Our target is a DUF4352 domain-containing protein from the bacterial family Dermacoccaceae.

Target sequence: MCEDTGSYTIDRGSVSAKPLNTVQKGKGIGGTIDISFGQPTLDTSSGNSFFPGEGMQTVIYPVTLKLSDGDFFTASYLKFGLTDQSGNPCKADVLNAVISGSDKLDVESLSPGDTLTKKLAFAVPVGADLSKYSLVFNDDSNGDAEVAWTAK

We start from this 64-residue minibinder: MDKNAKKLVKKIRKTKDPEKYKEILKDIALFAPDGPEYYVELVENAPPEEYESILKIILKELEN

Predicted starting complex, target first:
Amino acid sequence: MCEDTGSYTIDRGSVSAKPLNTVQKGKGIGGTIDISFGQPTLDTSSGNSFFPGEGMQTVIYPVTLKLSDGDFFTASYLKFGLTDQSGNPCKADVLNAVISGSDKLDVESLSPGDTLTKKLAFAVPVGADLSKYSLVFNDDSNGDAEVAWTAK
Amino acid sequence: MDKNAKKLVKKIRKTKDPEKYKEILKDIALFAPDGPEYYVELVENAPPEEYESILKIILKELEN
Repeated sequence: MCEDTGSYTIDRGSVSAKPLNTVQKGKGIGGTIDISFGQPTLDTSSGNSFFPGEGMQTVIYPVTLKLSDGDFFTASYLKFGLTDQSGNPCKADVLNAVISGSDKLDVESLSPGDTLTKKLAFAVPVGADLSKYSLVFNDDSNGDAEVAWTAK
Repeated sequence: MDKNAKKLVKKIRKTKDPEKYKEILKDIALFAPDGPEYYVELVENAPPEEYESILKIILKELEN
């Protein structure tokens, strides 16, 4: 089971998940962002004793963001999460154990017409069935998911 | 400073509603160069009277 011990996690909540590659809208302070995830890859060769940790493996998602309305959007890995089938938040690679700084969705400031694709990495149990997991978005970086996708 | 971070700073200085102030402050905190989740947590757990002090701390971090 996933368990994120950080102070900020996005709860799965009750929003219905859409299929993984579905473009969905997230609302921010300055605008509306189009969000989509690509197919996950597993990484077994990177990481350290802190991430992904014992009995865990890394799953990497490409995320594509496009500012579709408004003036700006502040993107960050903190606005996204992965939850298991019970709704437990999965640990994210916040210290760049697996994803290098330039590839990671760190703070990114989108203006009108901007599109970007970056990577998010999470720790999941070895052998996890990602089809039962959900990717989640919340603009406040915590609380119930505003938007969700099946994670495979 | 990022141009959109400057827009957030302009917006927060015009914001009187504590709930909206908090939302904007959390977005500004995302720009912290090391440990943005620490600053987001600091904002989330702080009472409203501390928000302006937290903003000053974060802006100092962004000036480097």

The site on the target mixes hydrophobic side chains (Ile29, Phe72, Leu78, Val107) with small hydroxyl-bearing ones (Thr74, Ser76, Ser109), the basic Lys79 and an acidic loop carrying Asp139 and Asp140. The binder meets it with three helices. Every mutation is made in the binder, on the best design so far, which we call the current lead. All structures and binding effects here are computed predictions, not measurements.

What is the effect on binding of tryptophan in place of Leu8, together with aspartate in place of Glu41?

Result: Strongly negative, by prediction. In the starting design, Leu8 of helix 1 rests against the target's Ile29 and Phe72, while Glu41 of helix 3 hydrogen-bonds to the target's Ser7. The mutant cannot be placed reliably on the target. The indole may be too bulky or the aspartate too short, but we cannot separate the two. We keep the starting design.

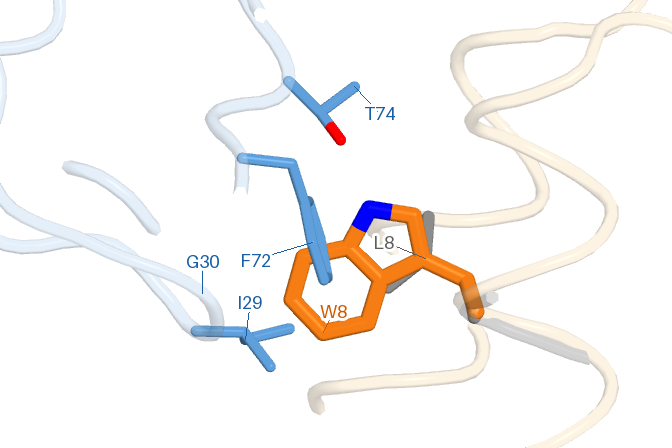
Tryptophan in place of Leu8, overlaid on the earlier pose, with the old side chain gray, the new one orange and target residues Ile29, Phe72 and Thr74 blue. Throughout, dashed lines are the polar contacts of just the one model drawn; the description keeps to bonds found in a majority of the models.

Is a mutant with asparagine in place of Leu30 and isoleucine in place of Asp34 better, worse or the same as the current lead?

Result: Better, the prediction says, and both mutations carry forward. Leu30, on helix 2, lies against the target's Thr74, Ser76 and Leu78. Asparagine trades the Leu78 contact for Val107 and hydrogen-bonds to Ser76, plausibly a better match for these hydroxyls. The binder's Asp27 gains a hydrogen bond to target Thr74, though its Glu41 loses the one to Ser7. Loop position 34 makes no lasting contact either way, but may still contribute.

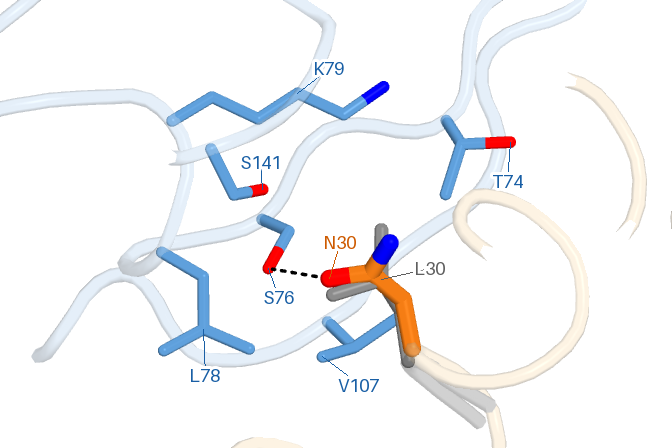
Asparagine in place of Leu30, among target residues Thr74, Ser76, Leu78 and Val107.

Do arginine in place of Lys26 and leucine in place of Glu37 strengthen, preserve or compromise binding?

Result: Predicted binding is badly compromised. Lys26 hydrogen-bonds to the target's Asn142 and the backbone of its Asp140, while Glu37 bonds to the target's Tyr77 and leans on Leu78. No convincing complex emerges for the mutant. Leucine's side chain cannot hydrogen-bond, and arginine may fit the loop poorly, so either could be responsible.

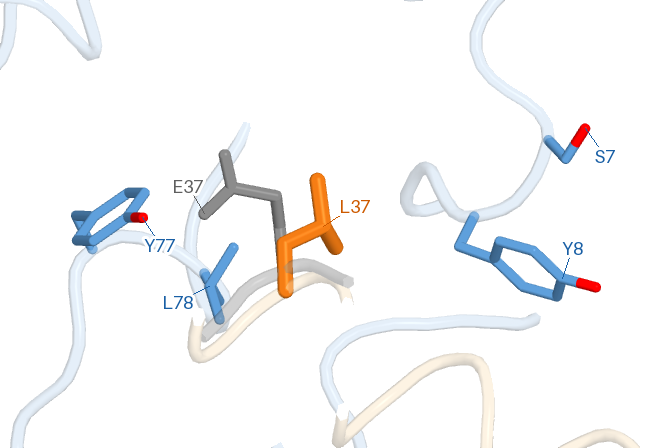
Leucine in place of Glu37, with target residues Tyr8, Tyr77 and Leu78.

How do phenylalanine in place of Leu8 and valine in place of Glu44 alter recognition of the target?

Result: Modelled recognition worsens sharply. The lead has Leu8 against the target's Ile29 and Phe72, and Glu44 hydrogen-bonded to the target's Asn142, whereas the mutant has no dependable binding position. A ring may again crowd position 8, although valine also removes a polar group from helix 3.

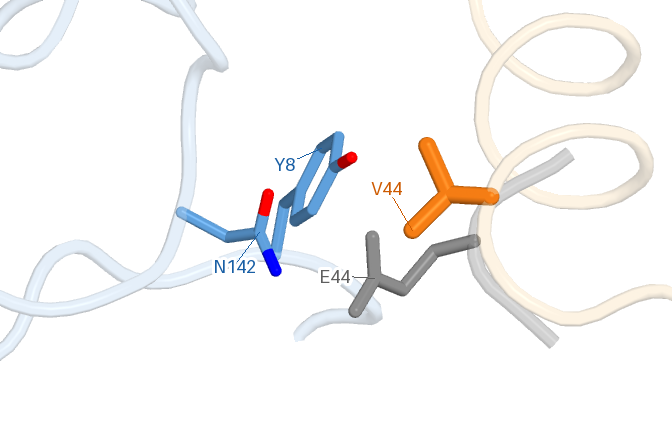
Valine in place of Glu44, overlaid on the earlier pose beside target residues Tyr8 and Asn142.

Is aspartate in place of Glu23 an improvement over the current lead?

Result: No, it is predicted to be a long step backward. Glu23, on helix 2, only grazes the target's Ile29 and Asp140, yet shortening it leaves the binder's placement uncertain. Such light contacts do not explain so large a loss. Perhaps the shorter acid has less freedom to turn away from the target's acidic loop.

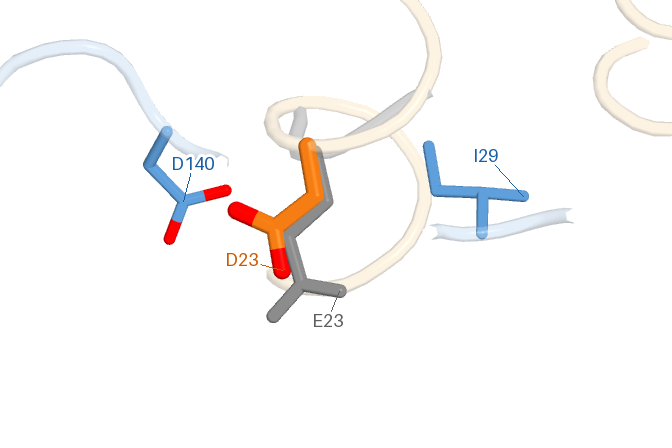
Aspartate in place of Glu23, with target residues Ile29 and Asp140.

Is glutamate in place of Asp2, with arginine in place of Glu37, an upgrade?

Result: No, it is a large downgrade in computed binding. Position 2 loses its hydrogen bond to the target's Ser109. Arg37 stays on the target's Leu78 and swaps the Tyr77 hydrogen bond for a salt bridge to target Asp4. Elsewhere, the binder's Asn30, Phe31 and Glu44 lose interactions, so the new salt bridge seems too little compensation.

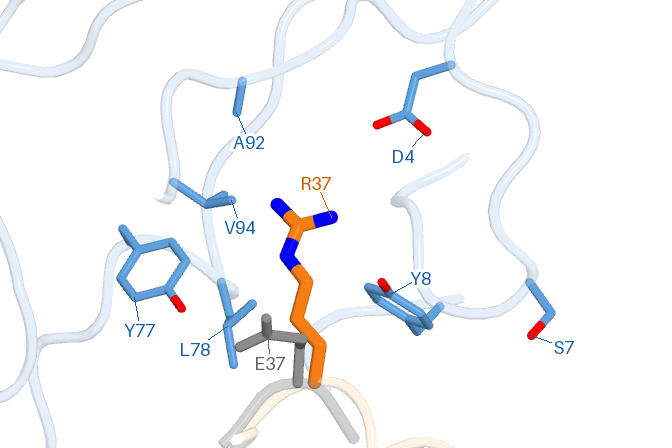
Arginine in place of Glu37, with target residues Asp4, Tyr77 and Leu78.

What is the effect on binding of histidine in place of Glu23?

Result: Strongly positive, by prediction, and this mutant becomes the current lead. Where glutamate hardly reaches the target, histidine nestles against its Ile29, Asp139 and Asp140 and hydrogen-bonds to Asp139. This single mutation earns the credit, even though the binder's Asn4 and Phe31 lose interactions with target Ser109. The likely reason is that a hydrogen-bond donor replaces a negative charge beside two acids.

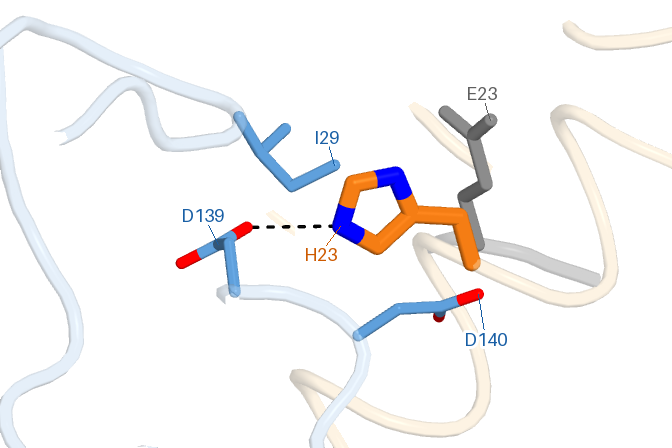
Histidine in place of Glu23, with target residues Ile29, Asp139 and Asp140.

Is a mutant with phenylalanine in place of His23 and leucine in place of Phe31 better, worse or the same?

Result: Far worse, as modelled. In the lead, His23 bonds to the target's Asp139 and Phe31 covers the target's Thr74 and Val107; the mutant finds no credible fit. Phenylalanine offers a ring without a donor, and leucine offers less surface than the ring it replaces. Either loss could matter.

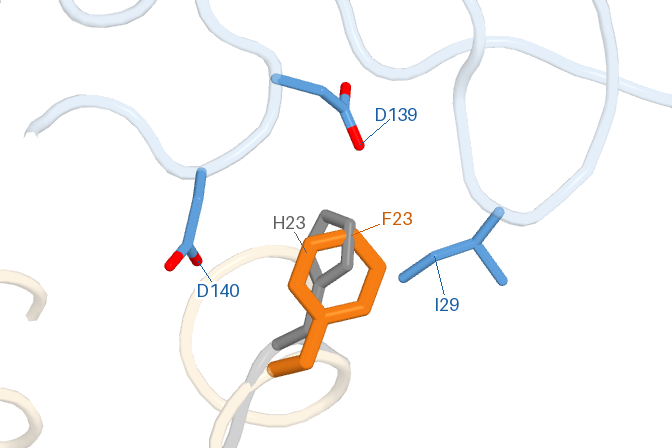
Phenylalanine in place of His23, with target residues Ile29, Asp139 and Asp140.

Do tyrosine in place of Asn30 and serine in place of Glu41 strengthen, preserve or compromise binding?

Result: Expected binding is severely compromised. Tyrosine reaches farther, touching the target's Leu78 and Lys79 and hydrogen-bonding to Ser141. However, the bond to target Ser76 disappears, and the binder's Asp27 lets go of target Thr74. Ser41, like the glutamate in this lead, bonds to target Ser7. The big ring may disturb the polar network around helix 2, though serine could share the blame. Wider contact need not mean a better design.

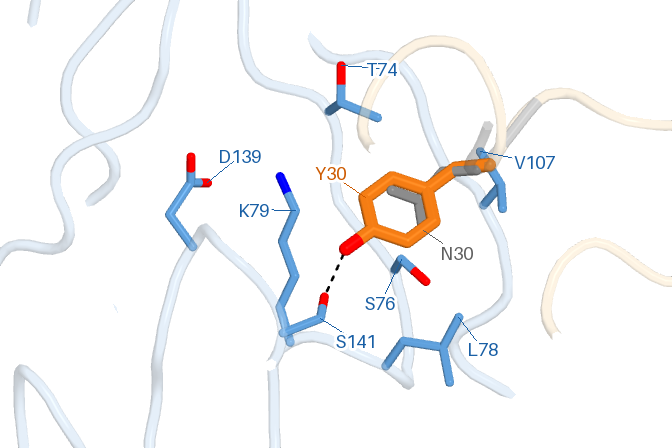
Tyrosine in place of Asn30, with target residues Thr74, Ser76, Leu78, Lys79 and Ser141.

How do arginine in place of Lys7 and glutamine in place of Phe31 alter recognition?

Result: Predicted recognition worsens greatly. Lys7 forms a salt bridge with the target's Asp71 and lies along its Phe72, and Phe31 sits on the target's Thr74 and Val107. The mutant's contacts are too uncertain to read. Since arginine keeps the charge, we might suspect the lost aromatic ring, but neither mutation is tested alone.

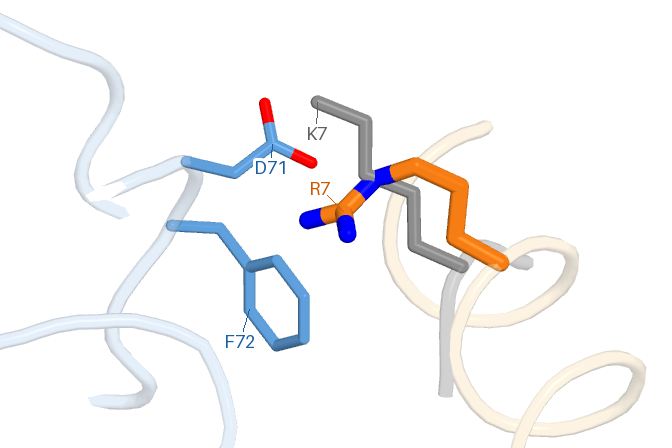
Arginine in place of Lys7, overlaid on the earlier pose beside target residues Asp71 and Phe72.

Is isoleucine in place of Asn30 an improvement over the current lead?

Result: No, it is a step backward in predicted binding. Isoleucine touches the same target residues, Thr74, Ser76 and Val107, but cannot hydrogen-bond to Ser76. With no second mutation to confuse us, this suggests that the amide offers something packing alone does not.

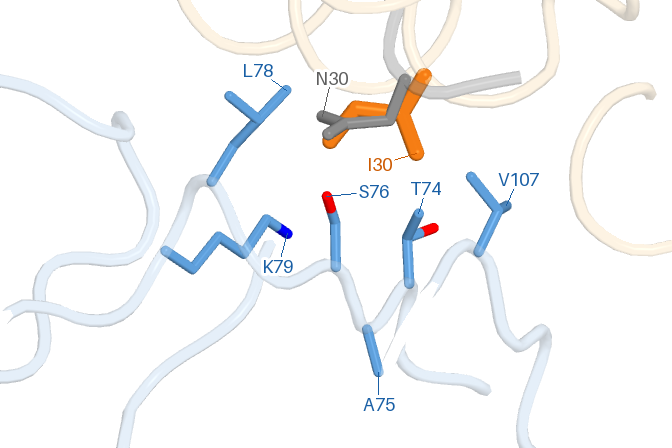
Isoleucine in place of Asn30, with target residues Thr74, Ser76 and Val107.

Is glutamate in place of Lys20, with glutamine in place of Glu44, an upgrade?

Result: Yes, a predicted upgrade, and both mutations join the current lead. Position 20 has no persistent target contact before or after. Gln44 stays against the target's Asn142 but loses the hydrogen bond. Meanwhile, the binder's Asn4 regains its hydrogen bond to target Ser109, and Phe31 touches that serine again. Contacts at the mutated positions do not explain the gain.

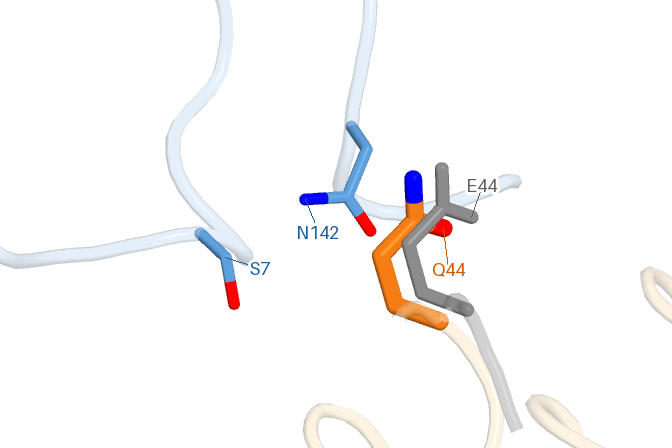
Glutamine in place of Glu44, with target residues Ser7 and Asn142.

What is the effect on binding of aspartate in place of Asn30?

Result: Negative, according to the prediction. Aspartate keeps the contacts with the target's Thr74, Ser76 and Val107, including the Ser76 hydrogen bond, while the binder's Lys26 loses its bond to target Asn142. The shape is nearly unchanged, so charge is the probable culprit: the binder's Asp27 and the target's Asp139 already bring acids to this region.

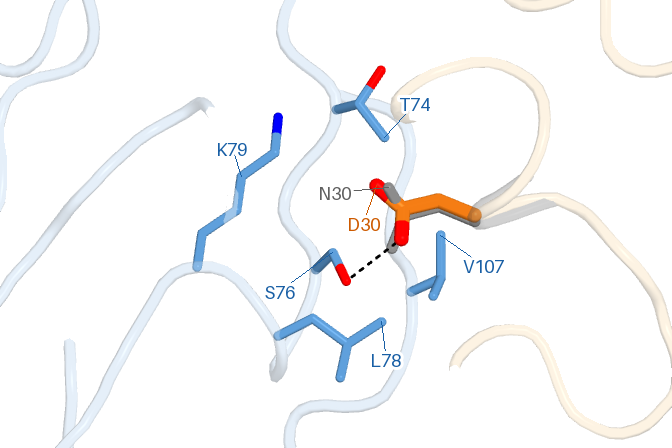
Aspartate in place of Asn30, with target residues Thr74, Ser76, Lys79 and Val107.

Is a mutant with glutamine in place of Leu8 and glutamate in place of Ile24 better, worse or the same?

Result: Worse, as computed. Both original residues press on the target's Ile29. Glu24 still does, but Gln8 retains only its contact with target Phe72, and the binder's Asp2 loses its bond to target Ser109. Polar side chains presumably make a poorer cover for this hydrophobic patch.

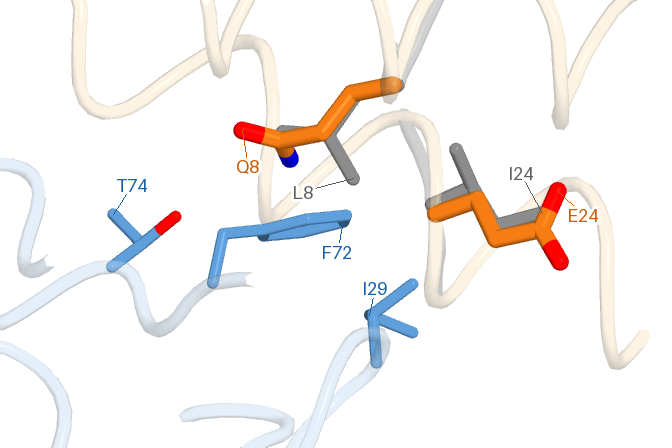
Glutamine in place of Leu8 and glutamate in place of Ile24, with target residues Ile29, Phe72 and Thr74.

Do glutamate in place of His23 and leucine in place of Asn30 strengthen, preserve or compromise binding?

Result: Modelled binding is heavily compromised. Restoring these starting residues removes the hydrogen bonds to the target's Asp139 and Ser76 and returns a negative charge beside its Asp140. The binder's Lys26 also loses a salt bridge to Asp140, and its Asp27 the bond to target Thr74. This agrees with the single mutations at both positions.

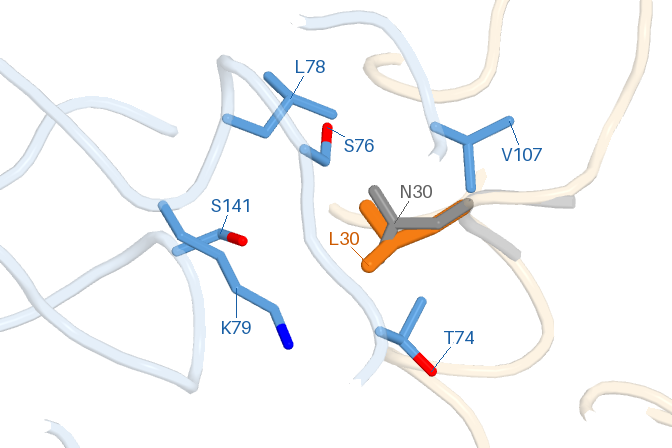
Leucine in place of Asn30, with target residues Thr74, Ser76 and Leu78.

How does isoleucine in place of Val40 alter recognition?

Result: Predicted recognition is essentially unchanged, so we keep valine. Both side chains rest on the target's Leu78, and isoleucine also reaches its Ser141. The binder's Pro36 gains contact with Leu78, while its Glu41 loses the bond to target Ser7. These small changes may cancel.

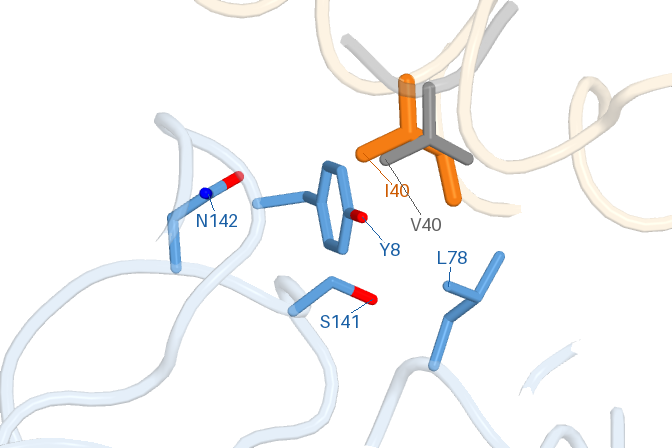
Isoleucine in place of Val40, with target residues Leu78 and Ser141.

Is aspartate in place of Glu37, with leucine in place of Val40, an improvement?

Result: No, it is predicted to be a step backward. Asp37 still touches the target's Tyr8 and Leu78 but loses the hydrogen bond to its Tyr77, while Leu40 sits on Leu78 as valine does. The acid's shorter reach is a plausible cause, although leucine is not cleared.

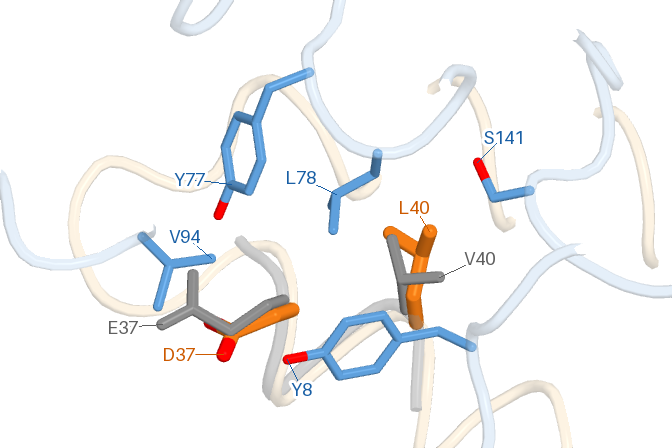
Aspartate in place of Glu37 and leucine in place of Val40, with target residues Tyr8, Tyr77 and Leu78.

The best design overall carries Glu20, His23, Asn30, Ile34 and Gln44, and is predicted to bind far better than the starting design.

Final sequence: MDKNAKKLVKKIRKTKDPEEYKHILKDIANFAPIGPEYYVELVQNAPPEEYESILKIILKELEN

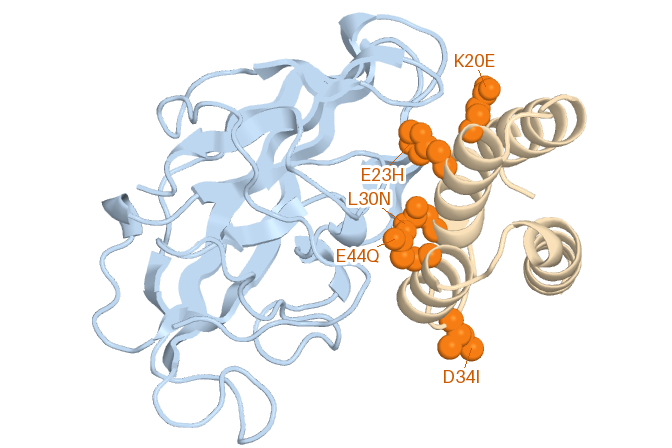
The whole final complex, with the target pale blue, the binder pale orange and the side chains that differ from the start as orange spheres.

So what does this target want from a binder? On helix 2, the predictions favor histidine at 23, hydrogen-bonding to the target's Asp139, and a small neutral amide at 30, bonding to the target's Ser76. Single mutations support both choices. Around them, the favored design keeps Lys26 paired with target Asp140, Asp27 with target Lys79 and Thr74, and the ring of Phe31 on target Val107.

The remaining evidence comes mostly from paired mutations and is less certain. It favors aliphatic residues at binder positions 8 and 24 over the target's Ile29, lysine at 7 for the target's Asp71, and glutamate at 37, long enough to reach the target's Tyr77. The binder's Asp2 and Asn4 hold target Ser109, and either valine or isoleucine serves at 40.

The predictions argue against acids at 23 or 30 and against a purely hydrophobic side chain at 30. More tentatively, they disfavor bulky rings at 8 or 30, polar residues at 8 and 24, and giving up the ring at 31.